Engineer: The target is an IclR helix-turn-helix domain-containing protein from Nocardioidaceae.

Target sequence: MSSDTPSKAPPTPFRGREPGAVDNAFAILEQVARSGAGVSAREIAESLGMPRATAYRILKHLVQQEYLVRSPDLSGFALGQRVRNLAGAVAPLDPTGGP

Starting minibinder: MEKEDKEELKKFKKILEIKIDAYKFLKKNEKVSKKIIENLIDSIEWIANQIKFLENGEDVSIKSLEIDVIQFEKKYKKLLSKEHLEKLEEFLNQ

All structures and effects on binding here are computed predictions, not laboratory measurements.

What does F to Y at binder position 53 do?

Analyst: It is predicted to destabilize the complex. F53, in the binder's second helix, rests against target Y56, R57 and K60. Tyrosine adds only a hydroxyl, but this candidate has no reliable bound structure to explain the loss.

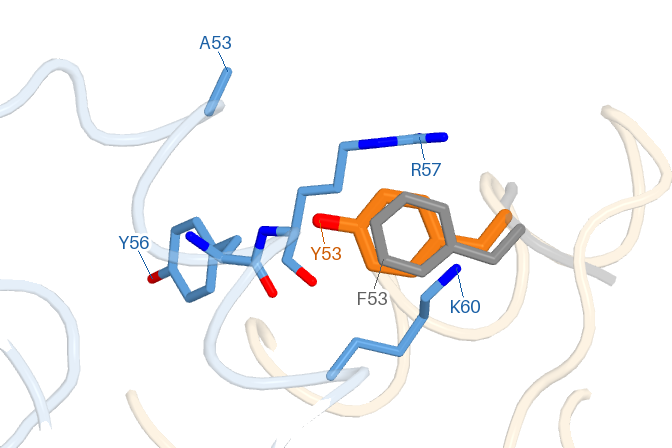
F to Y at position 53, with the old side chain gray, the new one orange, and target A53, Y56, R57 and K60 blue. Only one of the repeated predictions is pictured each time, with dashes for its possible hydrogen bonds; the description keeps to bonds found in a majority of the models.

Engineer: What about N to V at position 49 with E to D at position 58?

Analyst: Predicted binding is weaker. Binder N49 lies against target Y56, and loop residue E58 forms salt bridges with target R57 and K60. Valine suits helices poorly and aspartate has less reach, so either could be responsible, though the candidate's placement is uncertain.

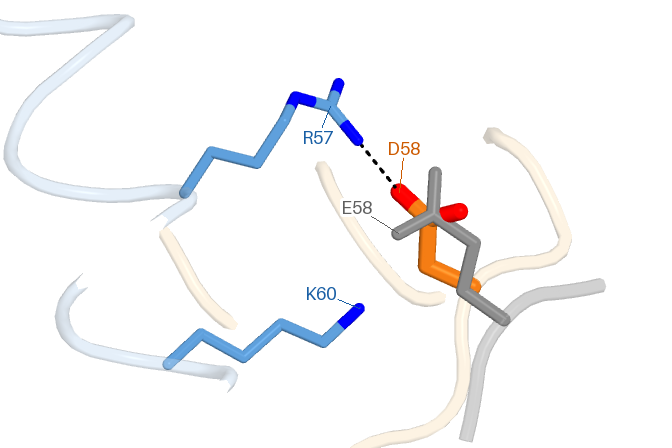
E to D at position 58, beside target R57 and K60.

Engineer: And D to M at position 42 with E to L at position 45?

Analyst: That pair is computed to be strongly unfavorable. Binder D42 pairs with target R42, while binder E45 pairs with target R52 and hydrogen bonds to Y56. No dependable arrangement emerges, plausibly because hydrophobic side chains cannot replace those polar interactions.

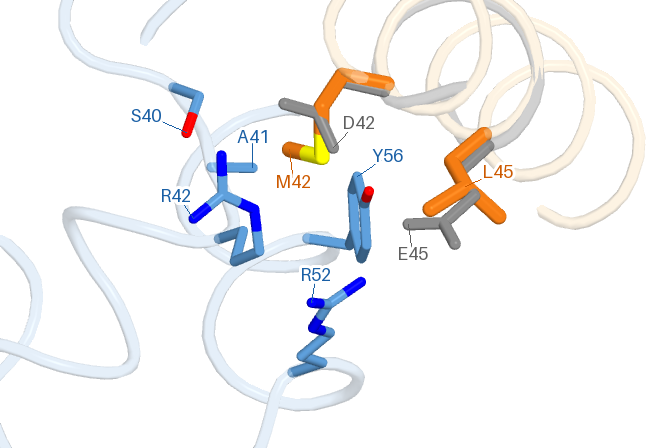
D to M at position 42 and E to L at position 45, overlaid on the earlier pose near target R42, R52 and Y56.

Engineer: Suppose S to N at position 43 accompanies F to Y at position 53.

Analyst: Predicted binding is about unchanged, so the starting design stays. Binder S43 grazes target R70, and N43 grazes both R70 and L74. Binder Y53 keeps the phenylalanine's contacts and hydrogen bonds to the backbone of target R57. Since tyrosine alone is unfavorable, asparagine may offset its cost, though such faint contacts don't show how.

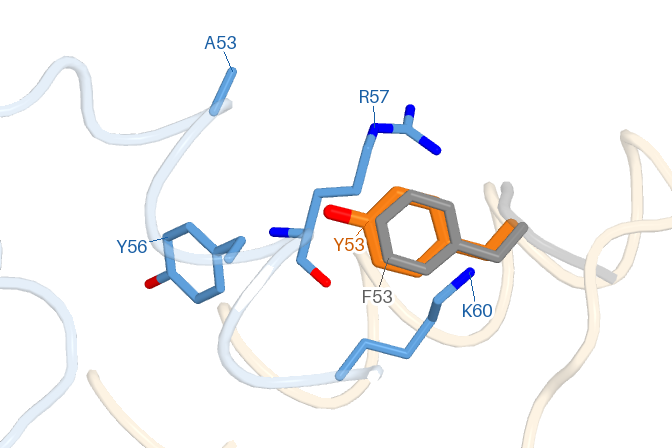
F to Y at position 53, among target A53, Y56, R57 and K60.

Engineer: How about E to S at position 2 with N to A at position 39?

Analyst: The computed effect is roughly neutral, and neither is kept. Binder position 2 has no lasting target contact either way. Alanine gives up the contact between binder N39 and target S75, which appears dispensable in this design.

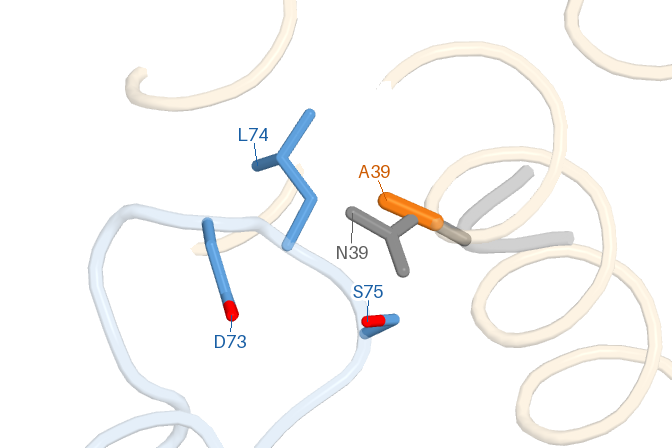
N to A at position 39, near target D73, L74 and S75.

Engineer: What happens with D to G at position 42 and E to N at position 58?

Analyst: They are predicted to destabilize the complex greatly. The binder loses the charges that pair with target R42, R57 and K60, and glycine may also loosen its second helix. The candidate cannot be placed reliably, and the two effects cannot be separated.

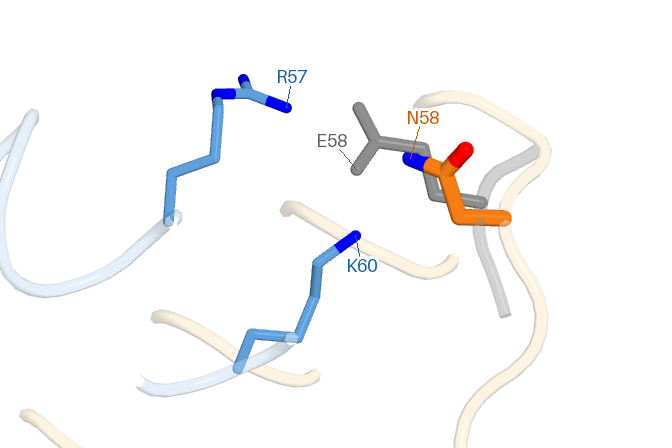
E to N at position 58, overlaid on the earlier pose beside target R57 and K60.

Engineer: And E to S at position 2 alone?

Analyst: Predicted binding holds about level, so it isn't adopted. Neither side chain, at the binder's N-terminal end, engages the target consistently.

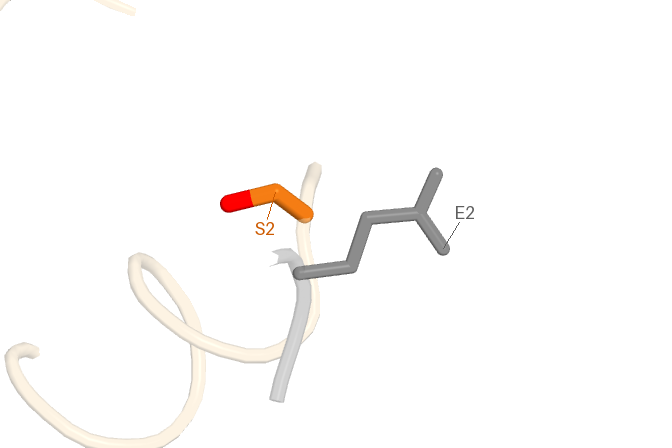
E to S at position 2, with the old binder overlaid on the new pose and no target residue nearby.

Engineer: What about Q to R at position 50 with V to I at position 60?

Analyst: Predicted binding is much weaker. Binder Q50 skims target K60, and binder V60, in a loop, leans on the same lysine. Arginine could repel it, or isoleucine could crowd it, but the new geometry is too uncertain to tell.

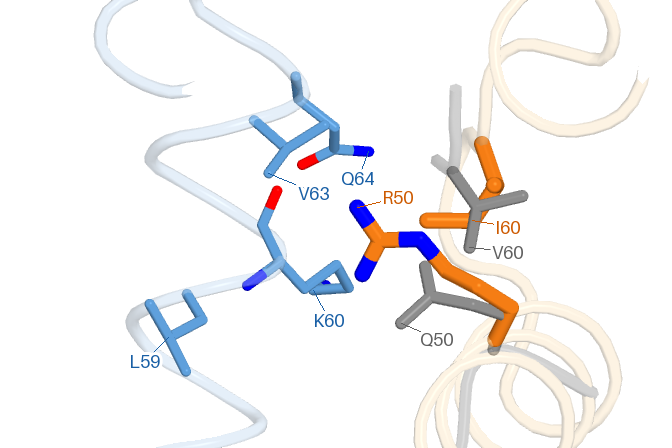
Q to R at position 50 and V to I at position 60, overlaid on the earlier pose near target L59, K60, V63 and Q64.

Engineer: And F to I at position 53 with V to K at position 60?

Analyst: This candidate is computed to be unfavorable, with no well-defined binding mode. Both original residues touch target K60. Isoleucine lacks the flat ring that also covers target Y56 and R57, and the binder's new lysine brings positive charge toward a positive patch. Either might hurt.

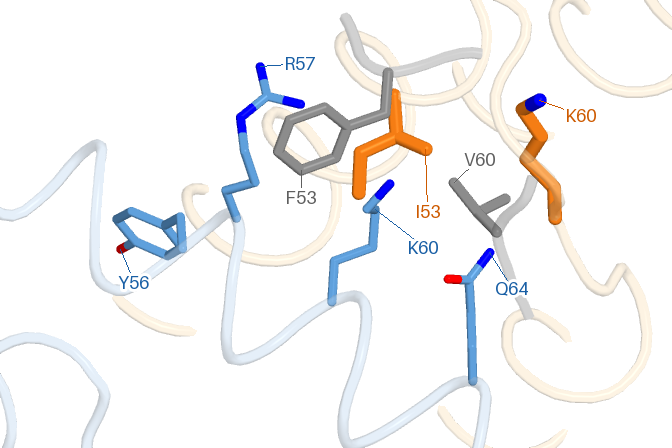
F to I at position 53 and V to K at position 60, overlaid on the earlier pose near target Y56, R57, K60 and Q64.

Engineer: How about N to M at position 49 with K to Y at position 75?

Analyst: The pair is predicted to stabilize the complex, making this the best design so far. Binder M49 keeps the contact with target Y56 and also reaches A53. In the binder's third helix, K75 only brushes target D73, whereas Y75 lies against both P72 and D73. Flexible methionine and a broad ring probably cover these surfaces better, though neither can take sole credit. Elsewhere, binder D59 gains a backbone hydrogen bond to target K60, while binder W46 loses contact with target V63 and R70.

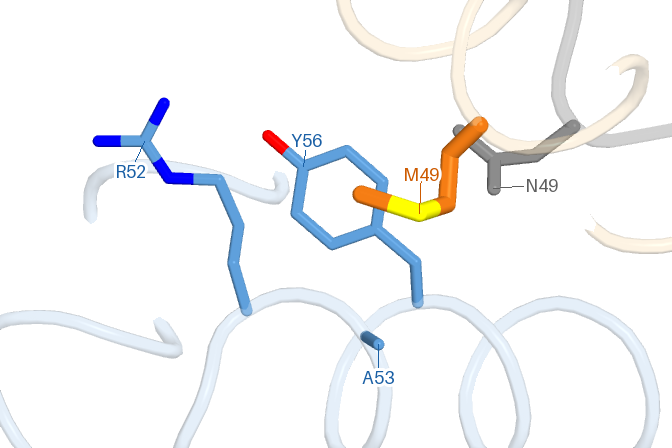
N to M at position 49, beside target R52, A53 and Y56.

Engineer: On that design, what does N to A at position 39 do?

Analyst: Predicted binding is much stronger, and the substitution is carried forward. Binder N39 sits against target L74 and S75, while A39 meets target D73. Binder D42 now touches target S75, binder S43 reaches target L74, and binder W46 regains target R70, although binder Q71 loses target P72. Small, helix-friendly alanine may let the helix settle against this target loop. It brought no gain in the earlier candidate, so the benefit seems to depend on binder M49, Y75 or both.

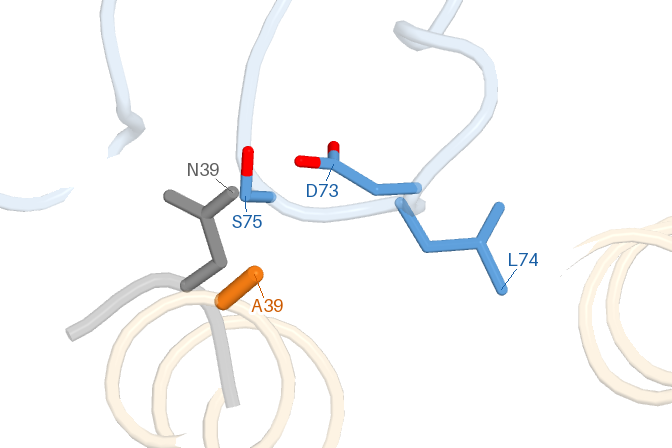
N to A at position 39, with target D73, L74 and S75.

Engineer: What about V to F at position 60 with Q to G at position 71?

Analyst: They are computed to be highly unfavorable. Binder position 60 stays peripheral, with phenylalanine only grazing target K60 and Q64. Glycine removes the packing of binder Q71 against target L74 and may weaken the third helix. That is a plausible cause, but the substitutions aren't isolated.

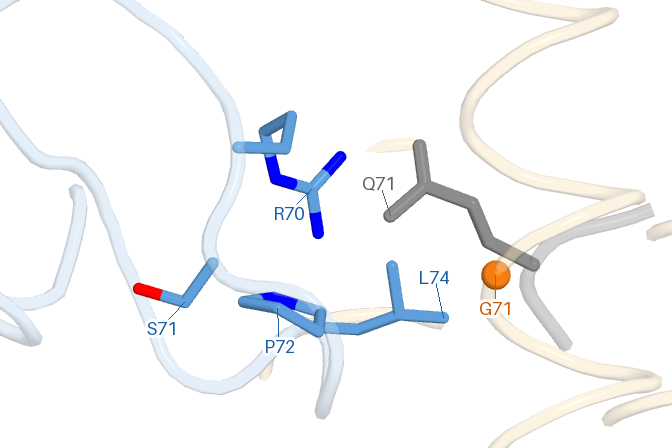
Q to G at position 71, near target R70, S71, P72 and L74.

Engineer: And F to L at position 53 with F to Y at position 72?

Analyst: Predicted binding is far weaker, and the binder's placement becomes unclear. Leucine removes the ring facing target Y56, R57 and K60, while tyrosine adds a polar hydroxyl where binder F72 meets the hydrophobic target L74. Either could spoil the fit.

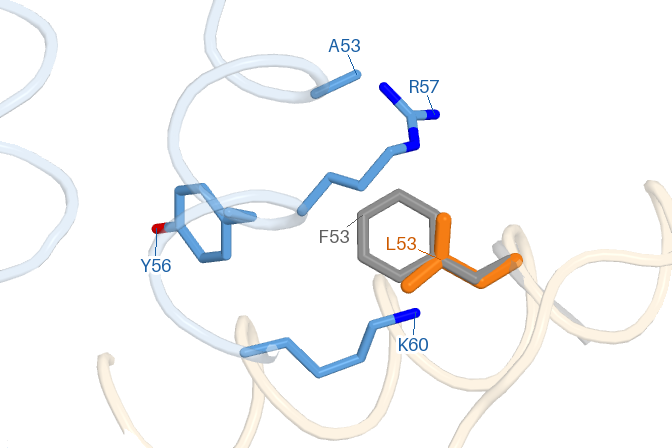
F to L at position 53, overlaid on the earlier pose near target A53, Y56, R57 and K60.

Engineer: What does D to S at position 59 do?

Analyst: It is predicted to destabilize the complex substantially. This binder loop residue keeps its backbone hydrogen bond to target K60, so its own contacts don't explain the result. Farther away, binder D42 and S43 lose target S75 and L74 respectively, while binder Q71 regains target P72. Aspartate might shape the loop or complement the target's positive charge.

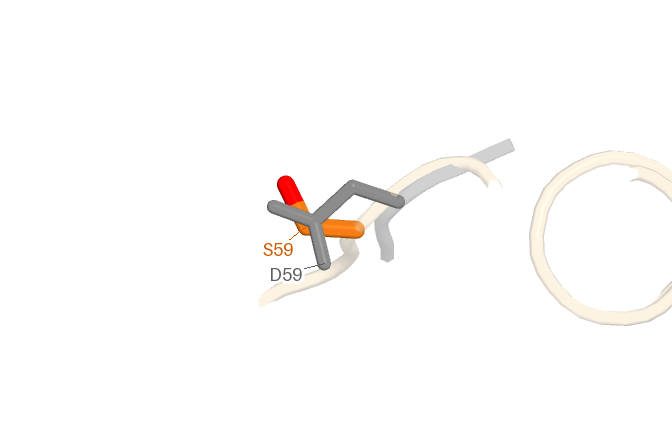
D to S at position 59, with no target residue close enough to draw.

Engineer: How about A to P at position 39 with I to K at position 41?

Analyst: The computed effect is strongly unfavorable. Binder P39 still touches target D73, and position 41 stays off the target, so contacts offer no explanation. Proline may distort the second helix, or lysine may disturb the binder's own packing.

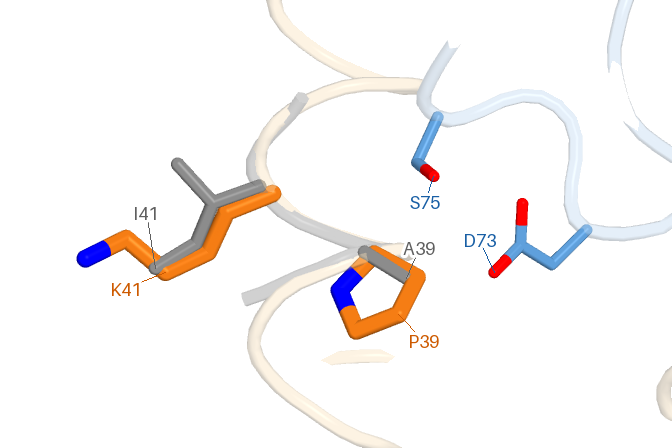
A to P at position 39 and I to K at position 41, with target D73 and S75.

Engineer: And E to K at position 7 with S to A at position 43?

Analyst: Predicted binding is stronger, and both are kept. Binder position 7, in the first helix, has no stable target contact before or after. Binder A43 meets target L74 just as serine does. Alanine may better suit both the helix and that leucine, but the contacts are unchanged and the distant charge reversal could also contribute.

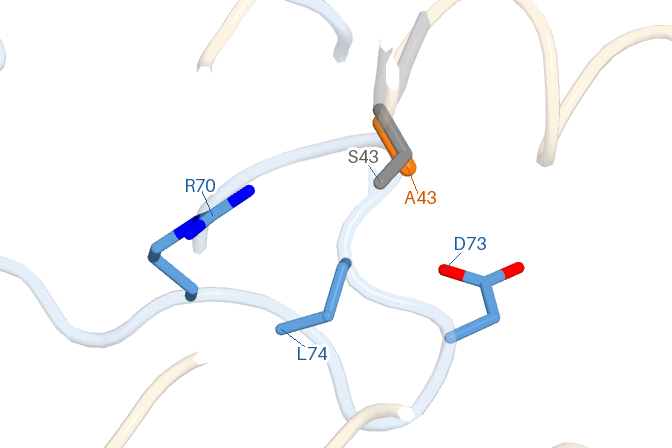
S to A at position 43, near target R70, D73 and L74.

Engineer: What about L to I at position 40?

Analyst: It is computed to make little difference, so leucine stays. Both are similarly sized hydrophobic residues, and at this spot in the binder's second helix neither keeps contact with the target.

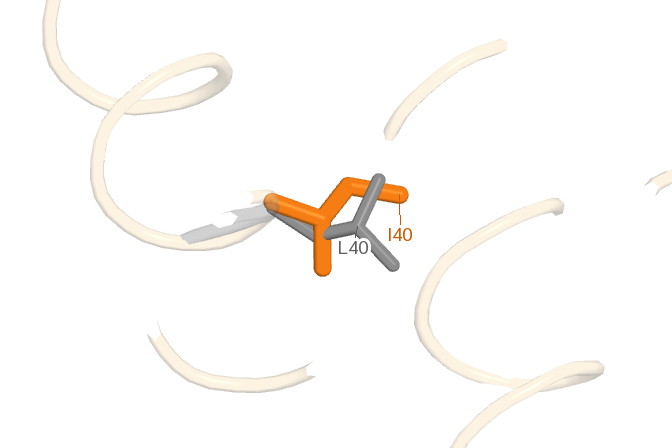
L to I at position 40, with no target residue nearby.

Engineer: Which design is best overall?

Analyst: It carries E to K at position 7, N to A at position 39, S to A at position 43, N to M at position 49 and K to Y at position 75. Its predicted binding is much stronger than the starting design's, and its interface is modelled with confidence.

Final sequence: MEKEDKKELKKFKKILEIKIDAYKFLKKNEKVSKKIIEALIDAIEWIAMQIKFLENGEDVSIKSLEIDVIQFEKYYKKLLSKEHLEKLEEFLNQ

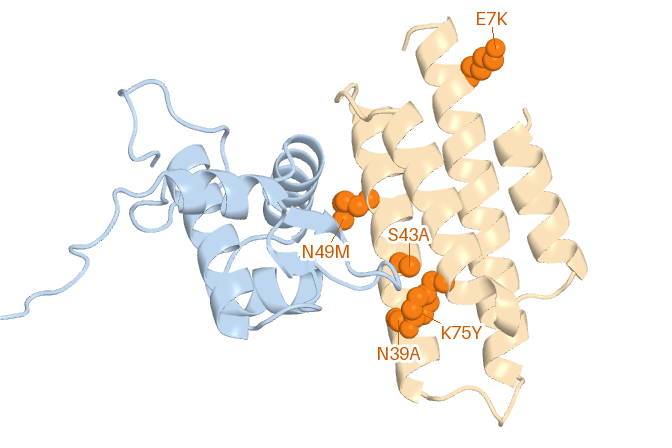
The final complex, with the target pale blue, the binder pale orange and side chains that differ from the start as orange spheres.

Engineer: What does this target want from a binder?

Analyst: Along the target helix bearing Y56, the predictions favor large hydrophobic side chains flanked by acids. Binder W46, never varied, contacts target Y56, L59, K60, R70 and F77, with binder M49 and F53 extending the patch. Binder E45 hydrogen bonds to target Y56, binder E58 pairs with target R57, and binder D68 pairs with target R70 nearby.

Against the target loop from P72 to S75, they favor small residues at binder positions 39 and 43, alongside D42. The binder's third helix covers that loop with Q71 and the aromatic F72, Y75 and Y76.

They disfavor removing the binder's acids at 42, 45, 58 and 59, replacing F53, putting glycine or proline in the contacting helices, and adding positive charge near target K60. Most of those warnings come from paired substitutions, with only positions 53 and 59 supported by single ones.